# Shaping a minibinder against a VWFA domain

The target is a VWFA domain-containing protein from Flavihumibacter, and the sequence used here may cover just one domain of it.

Target sequence: MPKIFNLIILDESGSMASMKLGTISAFNELIQSIRASLKKNTELEQWLLFYTFNSSGIKERIPLQVVDHPLELDEDSYQPDNMTPLFDAIGHACNKLRYAIEKESEPKVLVTILTDGAENDSREFTLATIANMTAQLEKQGWTFTYMGANQDSFSVAKSLNIKNASNWSFNEEGLKNMMLKENHARMRYYDRAVQKQENKVEPNYFDDDKKETD

The starting binder has 91 residues: HLDLPADLDELTPAERAVVEALRRALRRRGEEPTNASFRRFLERAIEQFGDLDPDAEAPEGEDADDLLDFLVGLSKREREAARRIYRRLRQ

The two are predicted to dock like this:
């Protein structure tokens, strides 16, 4: 039976404050997508590990668990503030998951990084270390996706060896449009996992399948 | 007389994390976790990555991926602990 491990890493730095409600909605839509995939295919087993991060901590909001009940983020639990230790968040969260699933023979892992800003507060991991980590984990069947809101999002993702990047405009409409794109990509990813496709990096995560009308 | 695979109570949290990472790396290679195999693995990591530096340029080699995978999975504090463990294992 295919198992999918979802790691969501959500920026909770101060610059996200103006997008608080939209970001809460975006997370809850990701959970709805995971839960929709389970209704579509009873063979599928979905796991979630969820972190938020700012300079006050890299916080495990949802410990690694099977997704079999509603999980939500709300205004009390999402409190944007402080700086952006992006590399430390990625390093810490990925290490937690890789050790937690070390007995899985061919784990299928989808990492989702949603941020609006550049790195400015990491102390434990460097850019080079994270780039090497993502490359190593991709060889092990992990897919990394990066949704950034600054003009350099593709440059940041490239520097991290993350091929699946998309930029969103830093406003309510931009985030909504990004989440529609992400929802389609995520459901395609789950459909391929159910069809027993190879456990390889997904280099076209954000690209639409060619559902040709012609 | 210290048996690192077995004597976890004698270790700091960072040293314990390193021993667990070593166990994982050796089991993926089909090797038994012993003081000797830990020492050999750490020696190869130091040889290939310049004192356990995951940011160093490393040559390609048959076990370079395993060594890099081990190193990128350690925080800065844990890499410092790995150096302490290696010194203990050298005698």
């Amino acid at each position: 039976m295919p198992k999918i491990f979802n790691l969501i890493i959500l920026d909770e730095s101060g610059s996200m404050a103006s997008m608080k409600l939209g970001t809460i909605s975006a997370f809850n839509e990701l959970i709805q997508s995971i839960r929709a995939s389970l209704k579509k295919n009873t063979e599928l087993e979905q796991w979630l590990l969820f972190y938020t991060f700012n300079s006050s901590g890299i916080k495990e909001r949802i410990p690694l668990q099977v997704v079999d009940h509603p999980l939500e983020l709300d205004e009390d639990s999402y409190q944007p503030d402080n700086m952006t230790p992006l590399f430390d968040a990625i390093g810490h969260a990925c290490n937690k998951l890789r050790y937690a699933i070390e007995k899985e023979s061919e784990p299928k892992v989808l990492v989702t990084i949603l941020t609006d800003g550049a790195e400015n507060d990491s102390r434990e991991f460097t850019l080079a270390t994270i780039a090497n980590m993502t490359a190593q984990l991709e060889k092990q069947g992990w897919t990394f996706t990066y949704m950034g809101a600054n003009q350099d999002s593709f440059s940041v993702a490239k520097s991290l060896n993350i091929k699946n990047a998309s930029n969103w405009s830093f406003n309510e409409e931009g985030l909504k449009n990004m989440m529609l794109k992400e929802n389609h990509a995520r459901m395609r990813y789950y459909d391929r996992a159910v069809q027993k496709q190879e456990n390889k990096v997904e280099p076209n995560y954000f690209d639409d399948d060619k559902k040709e009308t012609d | 007389h210290l048996d690192l695979p077995a004597d976890l109570d004698e270790l700091t949290p960072a040293e314990r994390a390193v021993v667990e990472a070593l166990r994982r790396a050796l089991r993926r290679r089909g090797e038994e976790p012993t003081n000797a195999s830990f020492r050999r693995f750490l020696e190869r990591a130091i040889e290939q990555f310049g004192d356990l530096d995951p940011d160093a340029e490393a040559p390609e080699g048959e076990d370079a991926d395993d060594l890099l995978d081990f190193l990128v999975g350690l925080s800065k504090r844990e890499r410092e602990a790995a150096r302490r463990i290696y010194r203990r294992l050298r005698q």

The site on the target spans a helix bearing Asn95, Arg98 and Tyr99, a loop bearing Glu124 and Phe125, and a second helix that includes Thr129 through Gln140. Every structure and binding effect here comes from computation, with nothing measured.

Each round edits the best design so far, called the incumbent, and is compared with it. Edited positions always belong to the binder.

## Binder helices 3 and 4

What does Val72Tyr do in helix 3, where the valine rests against the target's Asn132 and Met133? The edit is predicted to be damaging, and the starting design stays. The variant cannot be placed reliably on the target, so its contacts are unknown. An aromatic ring may be too bulky for the space valine fills.

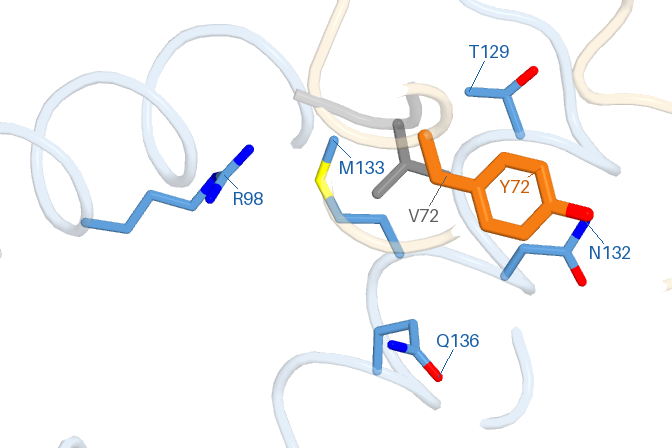
Val72Tyr near the target's Arg98, Thr129, Asn132, Met133 and Gln136, with the old side chain gray, the new one orange and target residues blue. Only one of the repeated predictions is pictured each time, with dashes for its possible hydrogen bonds; the text goes by what most predictions agree on, which may be fewer bonds.

How does Arg79Lys fare in helix 4, where the arginine only grazes the target's Glu124? This swap is predicted to be advantageous and gives a new incumbent. The lysine brushes the target's Thr129, while binder Ser75 gains contact with Glu124 and binder Pro54 leaves Thr129. The charge is unchanged, and these small shifts do not clearly explain the gain.

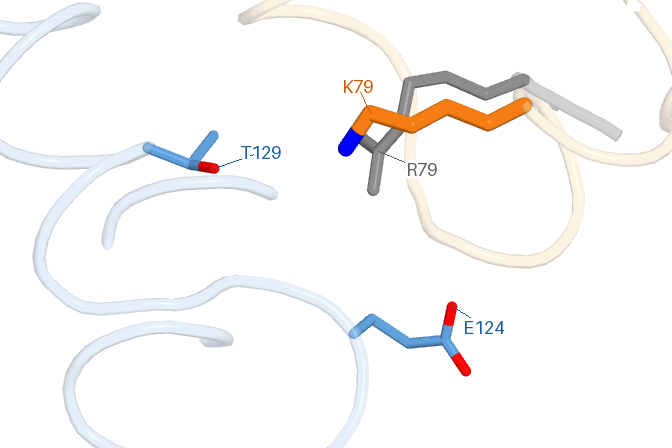
Arg79Lys with the target's Glu124 and Thr129.

What follows from Leu68Arg/Lys76Pro? Leu68 lies against the target's Asn132 and Gln136, while Lys76 touches its Glu124 and shares a backbone hydrogen bond with it. The pair is predicted to be severely damaging and is dropped. No dependable binding arrangement emerges. Proline lacks a backbone NH to donate, and arginine puts charge into a packing position, but neither can be blamed alone.

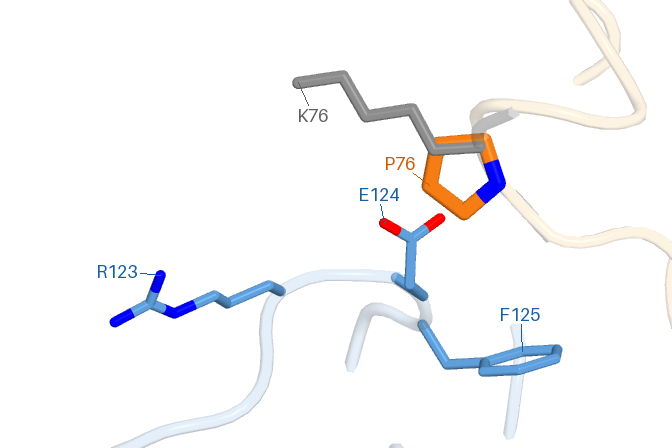
Lys76Pro by the target's Arg123, Glu124 and Phe125, with the variant laid onto the earlier design's pose.

And Arg77Glu, at a helix 4 residue whose backbone hydrogen-bonds to the target's Glu124? It is predicted to be very damaging, so Arg77 stays. The variant's position on the target is uncertain. A plausible cause is repulsion between the new carboxylate and Glu124.

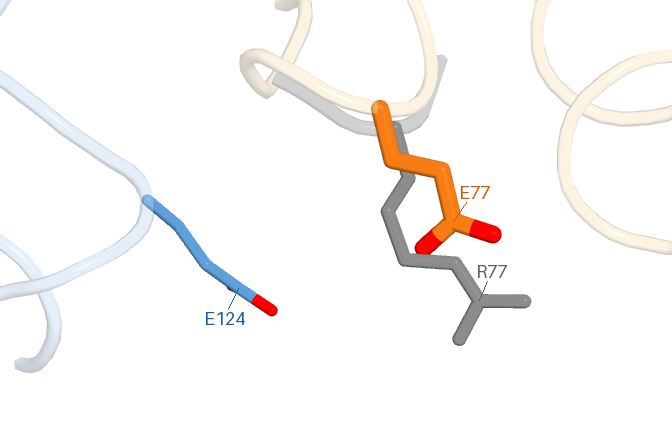
Arg77Glu with the target's Glu124.

## Binder helix 1 and the target's Tyr99 surface

What happens with Arg24Tyr? In the incumbent, this arginine lies against the target's Tyr99 and Glu102 and forms a salt bridge with the latter. Tyrosine is predicted to be advantageous and is carried forward. It covers the target's Arg98 as well as Tyr99 and Glu102. Binder Glu20 now reaches Tyr99, although binder Pro54 and Leu68 lose their contacts with the target's Asn132. A broad ring, with no positive charge to bring near Arg98, seems worth more than the salt bridge.

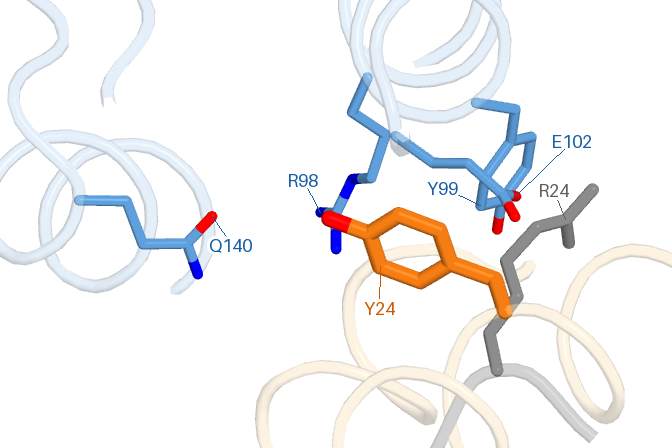
Arg24Tyr among the target's Arg98, Tyr99, Glu102 and Gln140.

How does Tyr24Val compare, replacing the ring that spans those target residues? The smaller residue is predicted to be highly damaging, and tyrosine remains. Valine still meets Tyr99 and Glu102 but misses Arg98. Some contacts appear elsewhere, while binder Asp65 loses its salt bridge to the target's Lys139. Removing the charge is apparently not enough: this position seems to need reach and surface area.

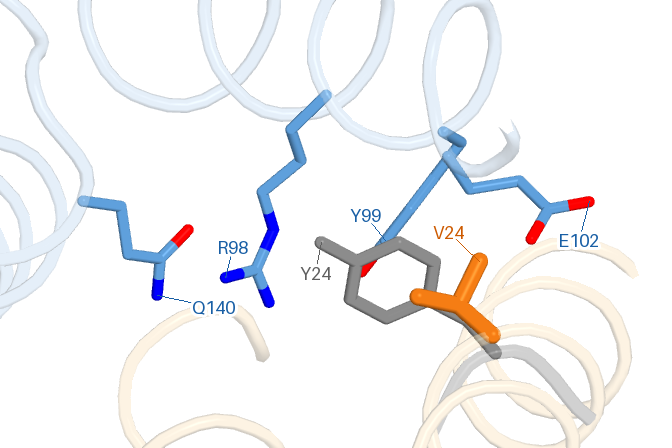
Tyr24Val among the target's Arg98, Tyr99, Glu102 and Gln140.

What comes of Glu20Arg/Gly73Thr? Glu20 touches the target's Tyr99, and Gly73, in helix 3, makes a backbone hydrogen bond to its Asn95. Together the edits are predicted to be advantageous, and both enter the incumbent. Arg20 still touches Tyr99, while Thr73 keeps the hydrogen bond and adds packing against the target's Arg98. That added surface may help, but this round cannot divide the credit.

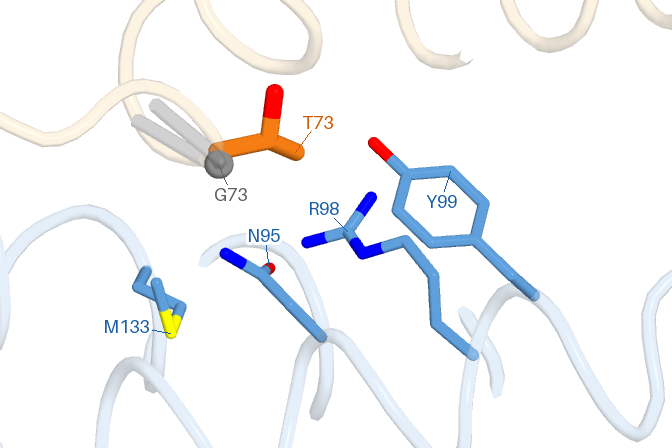
Gly73Thr near the target's Asn95, Arg98, Tyr99 and Met133.

## Binder helix 3 and the stretch before it

What is the effect of Leu68Ile, where leucine now rests on the target's Gln136? The isomer is predicted to be damaging and is set aside. It keeps the Gln136 contact. Binder Asp55 gains a hydrogen bond to the target's Asn132, but Lys76 loses its backbone bond to the target's Glu124. Isoleucine branches closer to the backbone, which may shift how the helix sits.

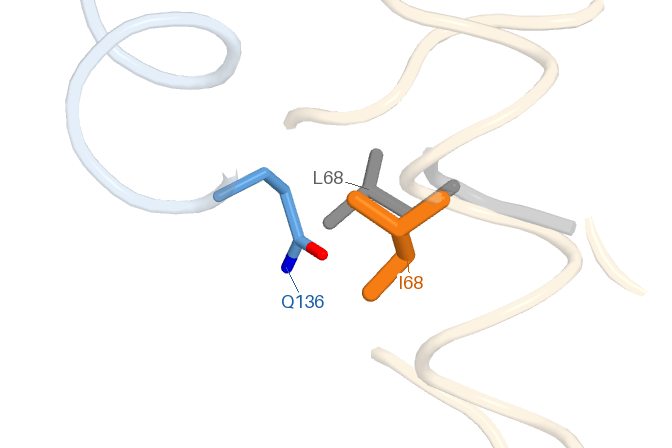
Leu68Ile with the target's Gln136.

How does the design respond to Leu52Asp, at a loop position with no lasting target contact? This edit is predicted to be damaging, so leucine stays. Aspartate makes no stable contact either, yet the backbone bond from Lys76 to the target's Glu124 disappears. The effect looks indirect, perhaps because leucine supports the binder's own fold.

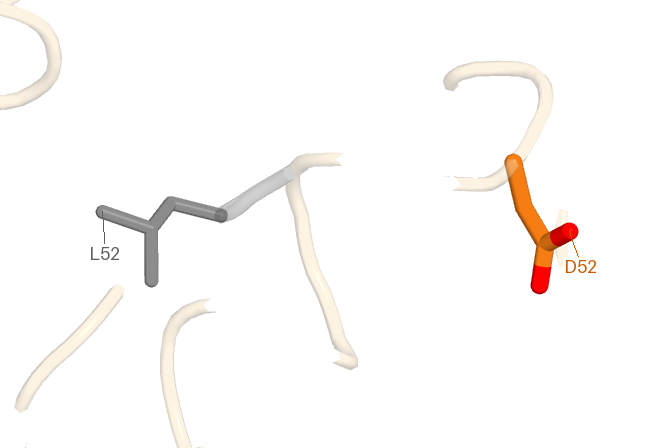
Leu52Asp, with the old binder laid onto the new pose and no target residue close enough to draw.

What about Arg39Glu/Thr73Gly? Arg39, in helix 2, has no regular contact with the target, whereas Thr73 meets its Asn95 and Arg98. The combination is predicted to be damaging and is not kept. Glu39 also stays clear of the target. Glycine retains the Asn95 bond but loses the Arg98 packing, though binder Asp69 gains a backbone bond to Arg98. The lost packing is a possible cause, but the charge reversal could also contribute.

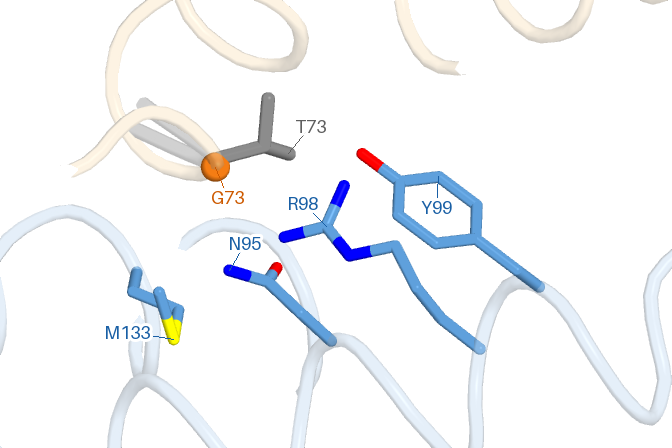
Thr73Gly, made alongside Arg39Glu, near the target's Asn95, Arg98, Tyr99 and Met133.

Where does Leu52Asp/Thr73Gly lead, changing both the noncontacting loop leucine and the threonine beside the target's Asn95 and Arg98? It is predicted to be strongly damaging, and the incumbent holds. Asp52 remains off the interface and glycine again gives up Arg98, while binder Arg27 picks up the target's Lys103. The setback exceeds that of Leu52Asp alone, which suggests that the threonine side chain itself contributes.

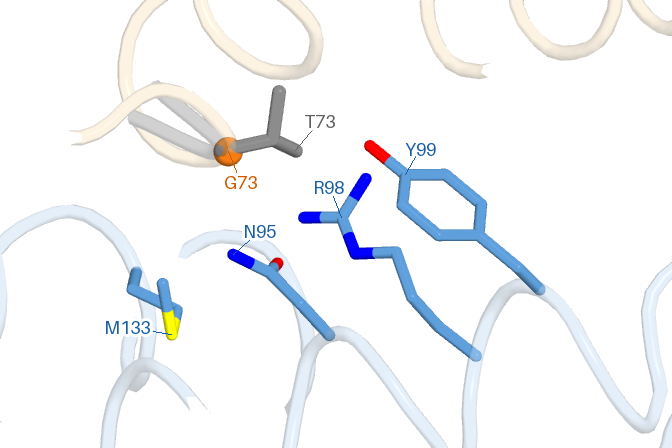
Thr73Gly, made alongside Leu52Asp, near the target's Asn95, Arg98, Tyr99 and Met133.

## Contacts with the target's Arg98 and Glu124

What does Thr73Lys do to that same meeting with the target's Asn95 and Arg98? Lysine is predicted to be severely damaging and is discarded. Both contacts survive, but a positive charge now sits close to Arg98, and binder Tyr24 loses its hold on Arg98 and Tyr99. Repulsion and crowding probably disturb the neighboring patch.

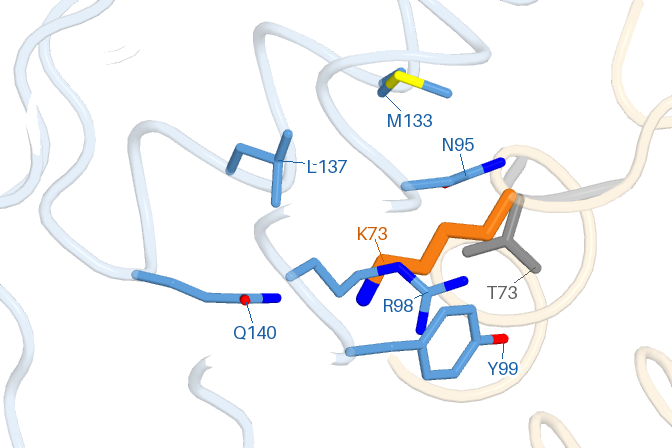
Thr73Lys among the target's Asn95, Arg98, Tyr99, Met133, Leu137 and Gln140.

How does Arg77His turn out? By now the arginine engages the target's Glu124 through packing and a salt bridge as well as its backbone hydrogen bond. Histidine is predicted to be tolerated, with little change either way, so the incumbent keeps arginine. Only the backbone bond remains in the variant. Taken with Arg77Glu, this suggests that the salt bridge is dispensable but a negative charge is unwelcome.

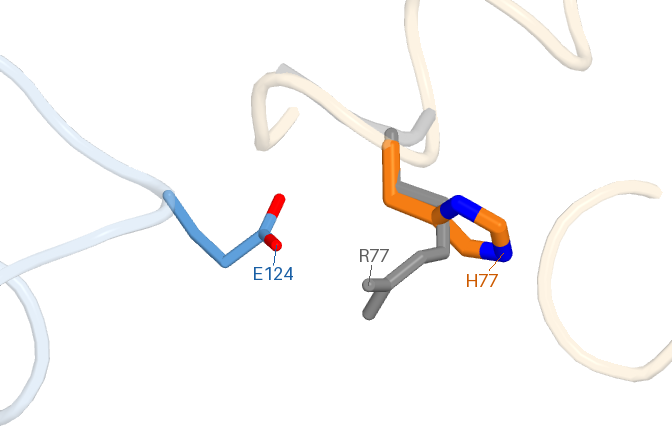
Arg77His with the target's Glu124.

And what of Thr73Asp, again at the threonine touching the target's Asn95 and Arg98? The edit is predicted to be highly damaging, leaving threonine in place. No trustworthy model of the complex results, even though aspartate might seem a natural partner for Arg98. With both charges faring badly, the position may be too enclosed for a group that needs water around it.

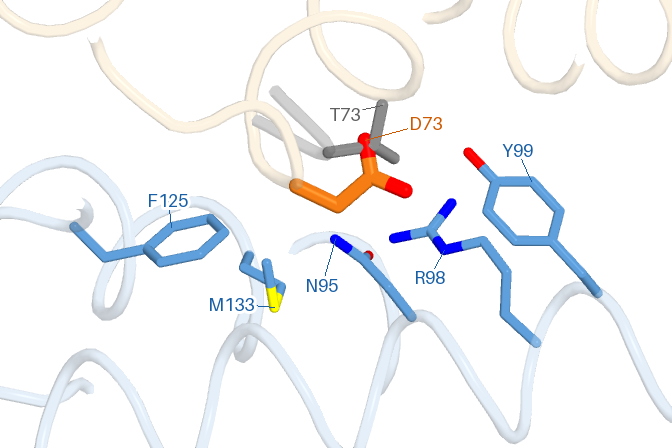
Thr73Asp near the target's Asn95, Arg98, Tyr99, Phe125 and Met133, with the variant laid onto the earlier design's pose.

## Along the target helix bearing Ala128 and Lys139

What results from Asp53Glu/Ala56Ile, at two loop residues that make no persistent target contact? The pair is predicted to be damaging and is left behind. Glu53 skims the target's Thr129, and Ile56 settles against its Ala128. These added contacts do not explain the loss. Either edit might strain the loop.

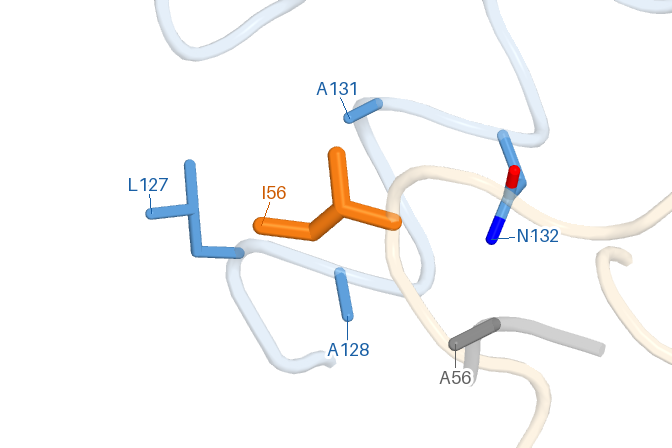
Ala56Ile near the target's Leu127, Ala128, Ala131 and Asn132, with the old binder laid onto the new pose.

What happens with Asp65Gln in helix 3, where aspartate hydrogen-bonds to the target's Gln136 and forms a salt bridge with its Lys139? Glutamine is predicted to be very damaging, and aspartate stays. The amide hydrogen-bonds to both residues but cannot pair charges with Lys139. The negative charge probably matters, though the longer side chain may also fit less well.

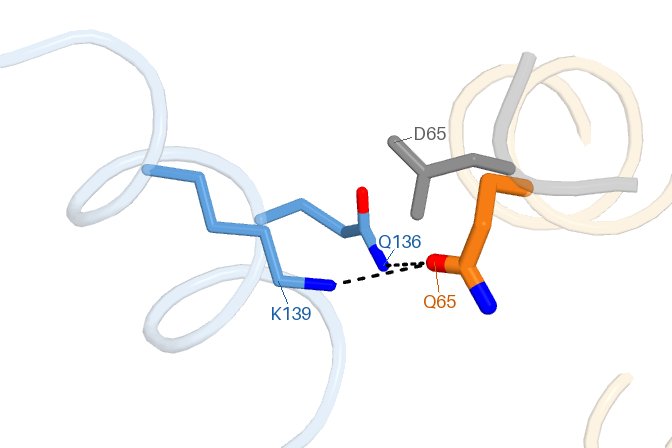
Asp65Gln with the target's Gln136 and Lys139.

## What the target wants

The best design overall carries Glu20Arg/Arg24Tyr/Gly73Thr/Arg79Lys. It is predicted to bind far better than the start, and its interface is modelled with confidence.

Final sequence: HLDLPADLDELTPAERAVVRALRYALRRRGEEPTNASFRRFLERAIEQFGDLDPDAEAPEGEDADDLLDFLVTLSKREKEAARRIYRRLRQ

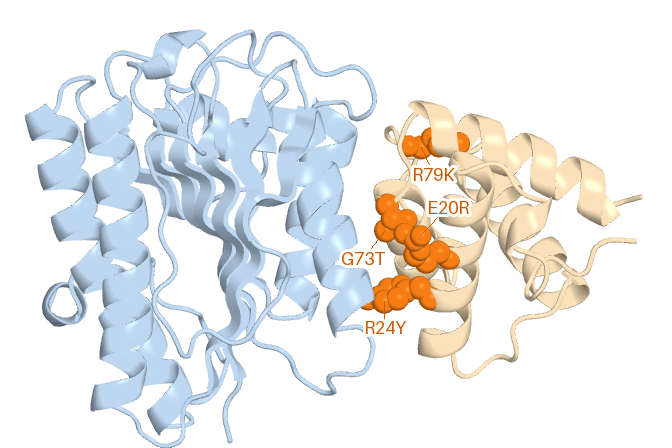
The final complex, with the target pale blue, the binder pale orange and side chains that differ from the start as orange spheres.

The predictions favor a broad aromatic at binder position 24, spread across the target's Arg98, Tyr99 and Glu102, and a compact, uncharged threonine at 73 beside Asn95 and Arg98. Against the target's other helix, they favor valine at 72, leucine at 68 and an acid at 65 to meet Lys139. Binder Asp69 and Arg27 form salt bridges with the target's Arg98 and Glu102, respectively, but neither is tested by an edit.

At the target's Glu124 loop, the modelled interface uses binder residues 75 to 77, including backbone hydrogen bonds. Arginine or histidine serves at 77, and nearby lysine is preferred to arginine at 79.

The predictions argue against a small side chain at 24, a bulky ring at 72, either charge at 73, an acid at 77 and a neutral amide at 65. They also favor keeping Leu52, even though it has no lasting contact with the target.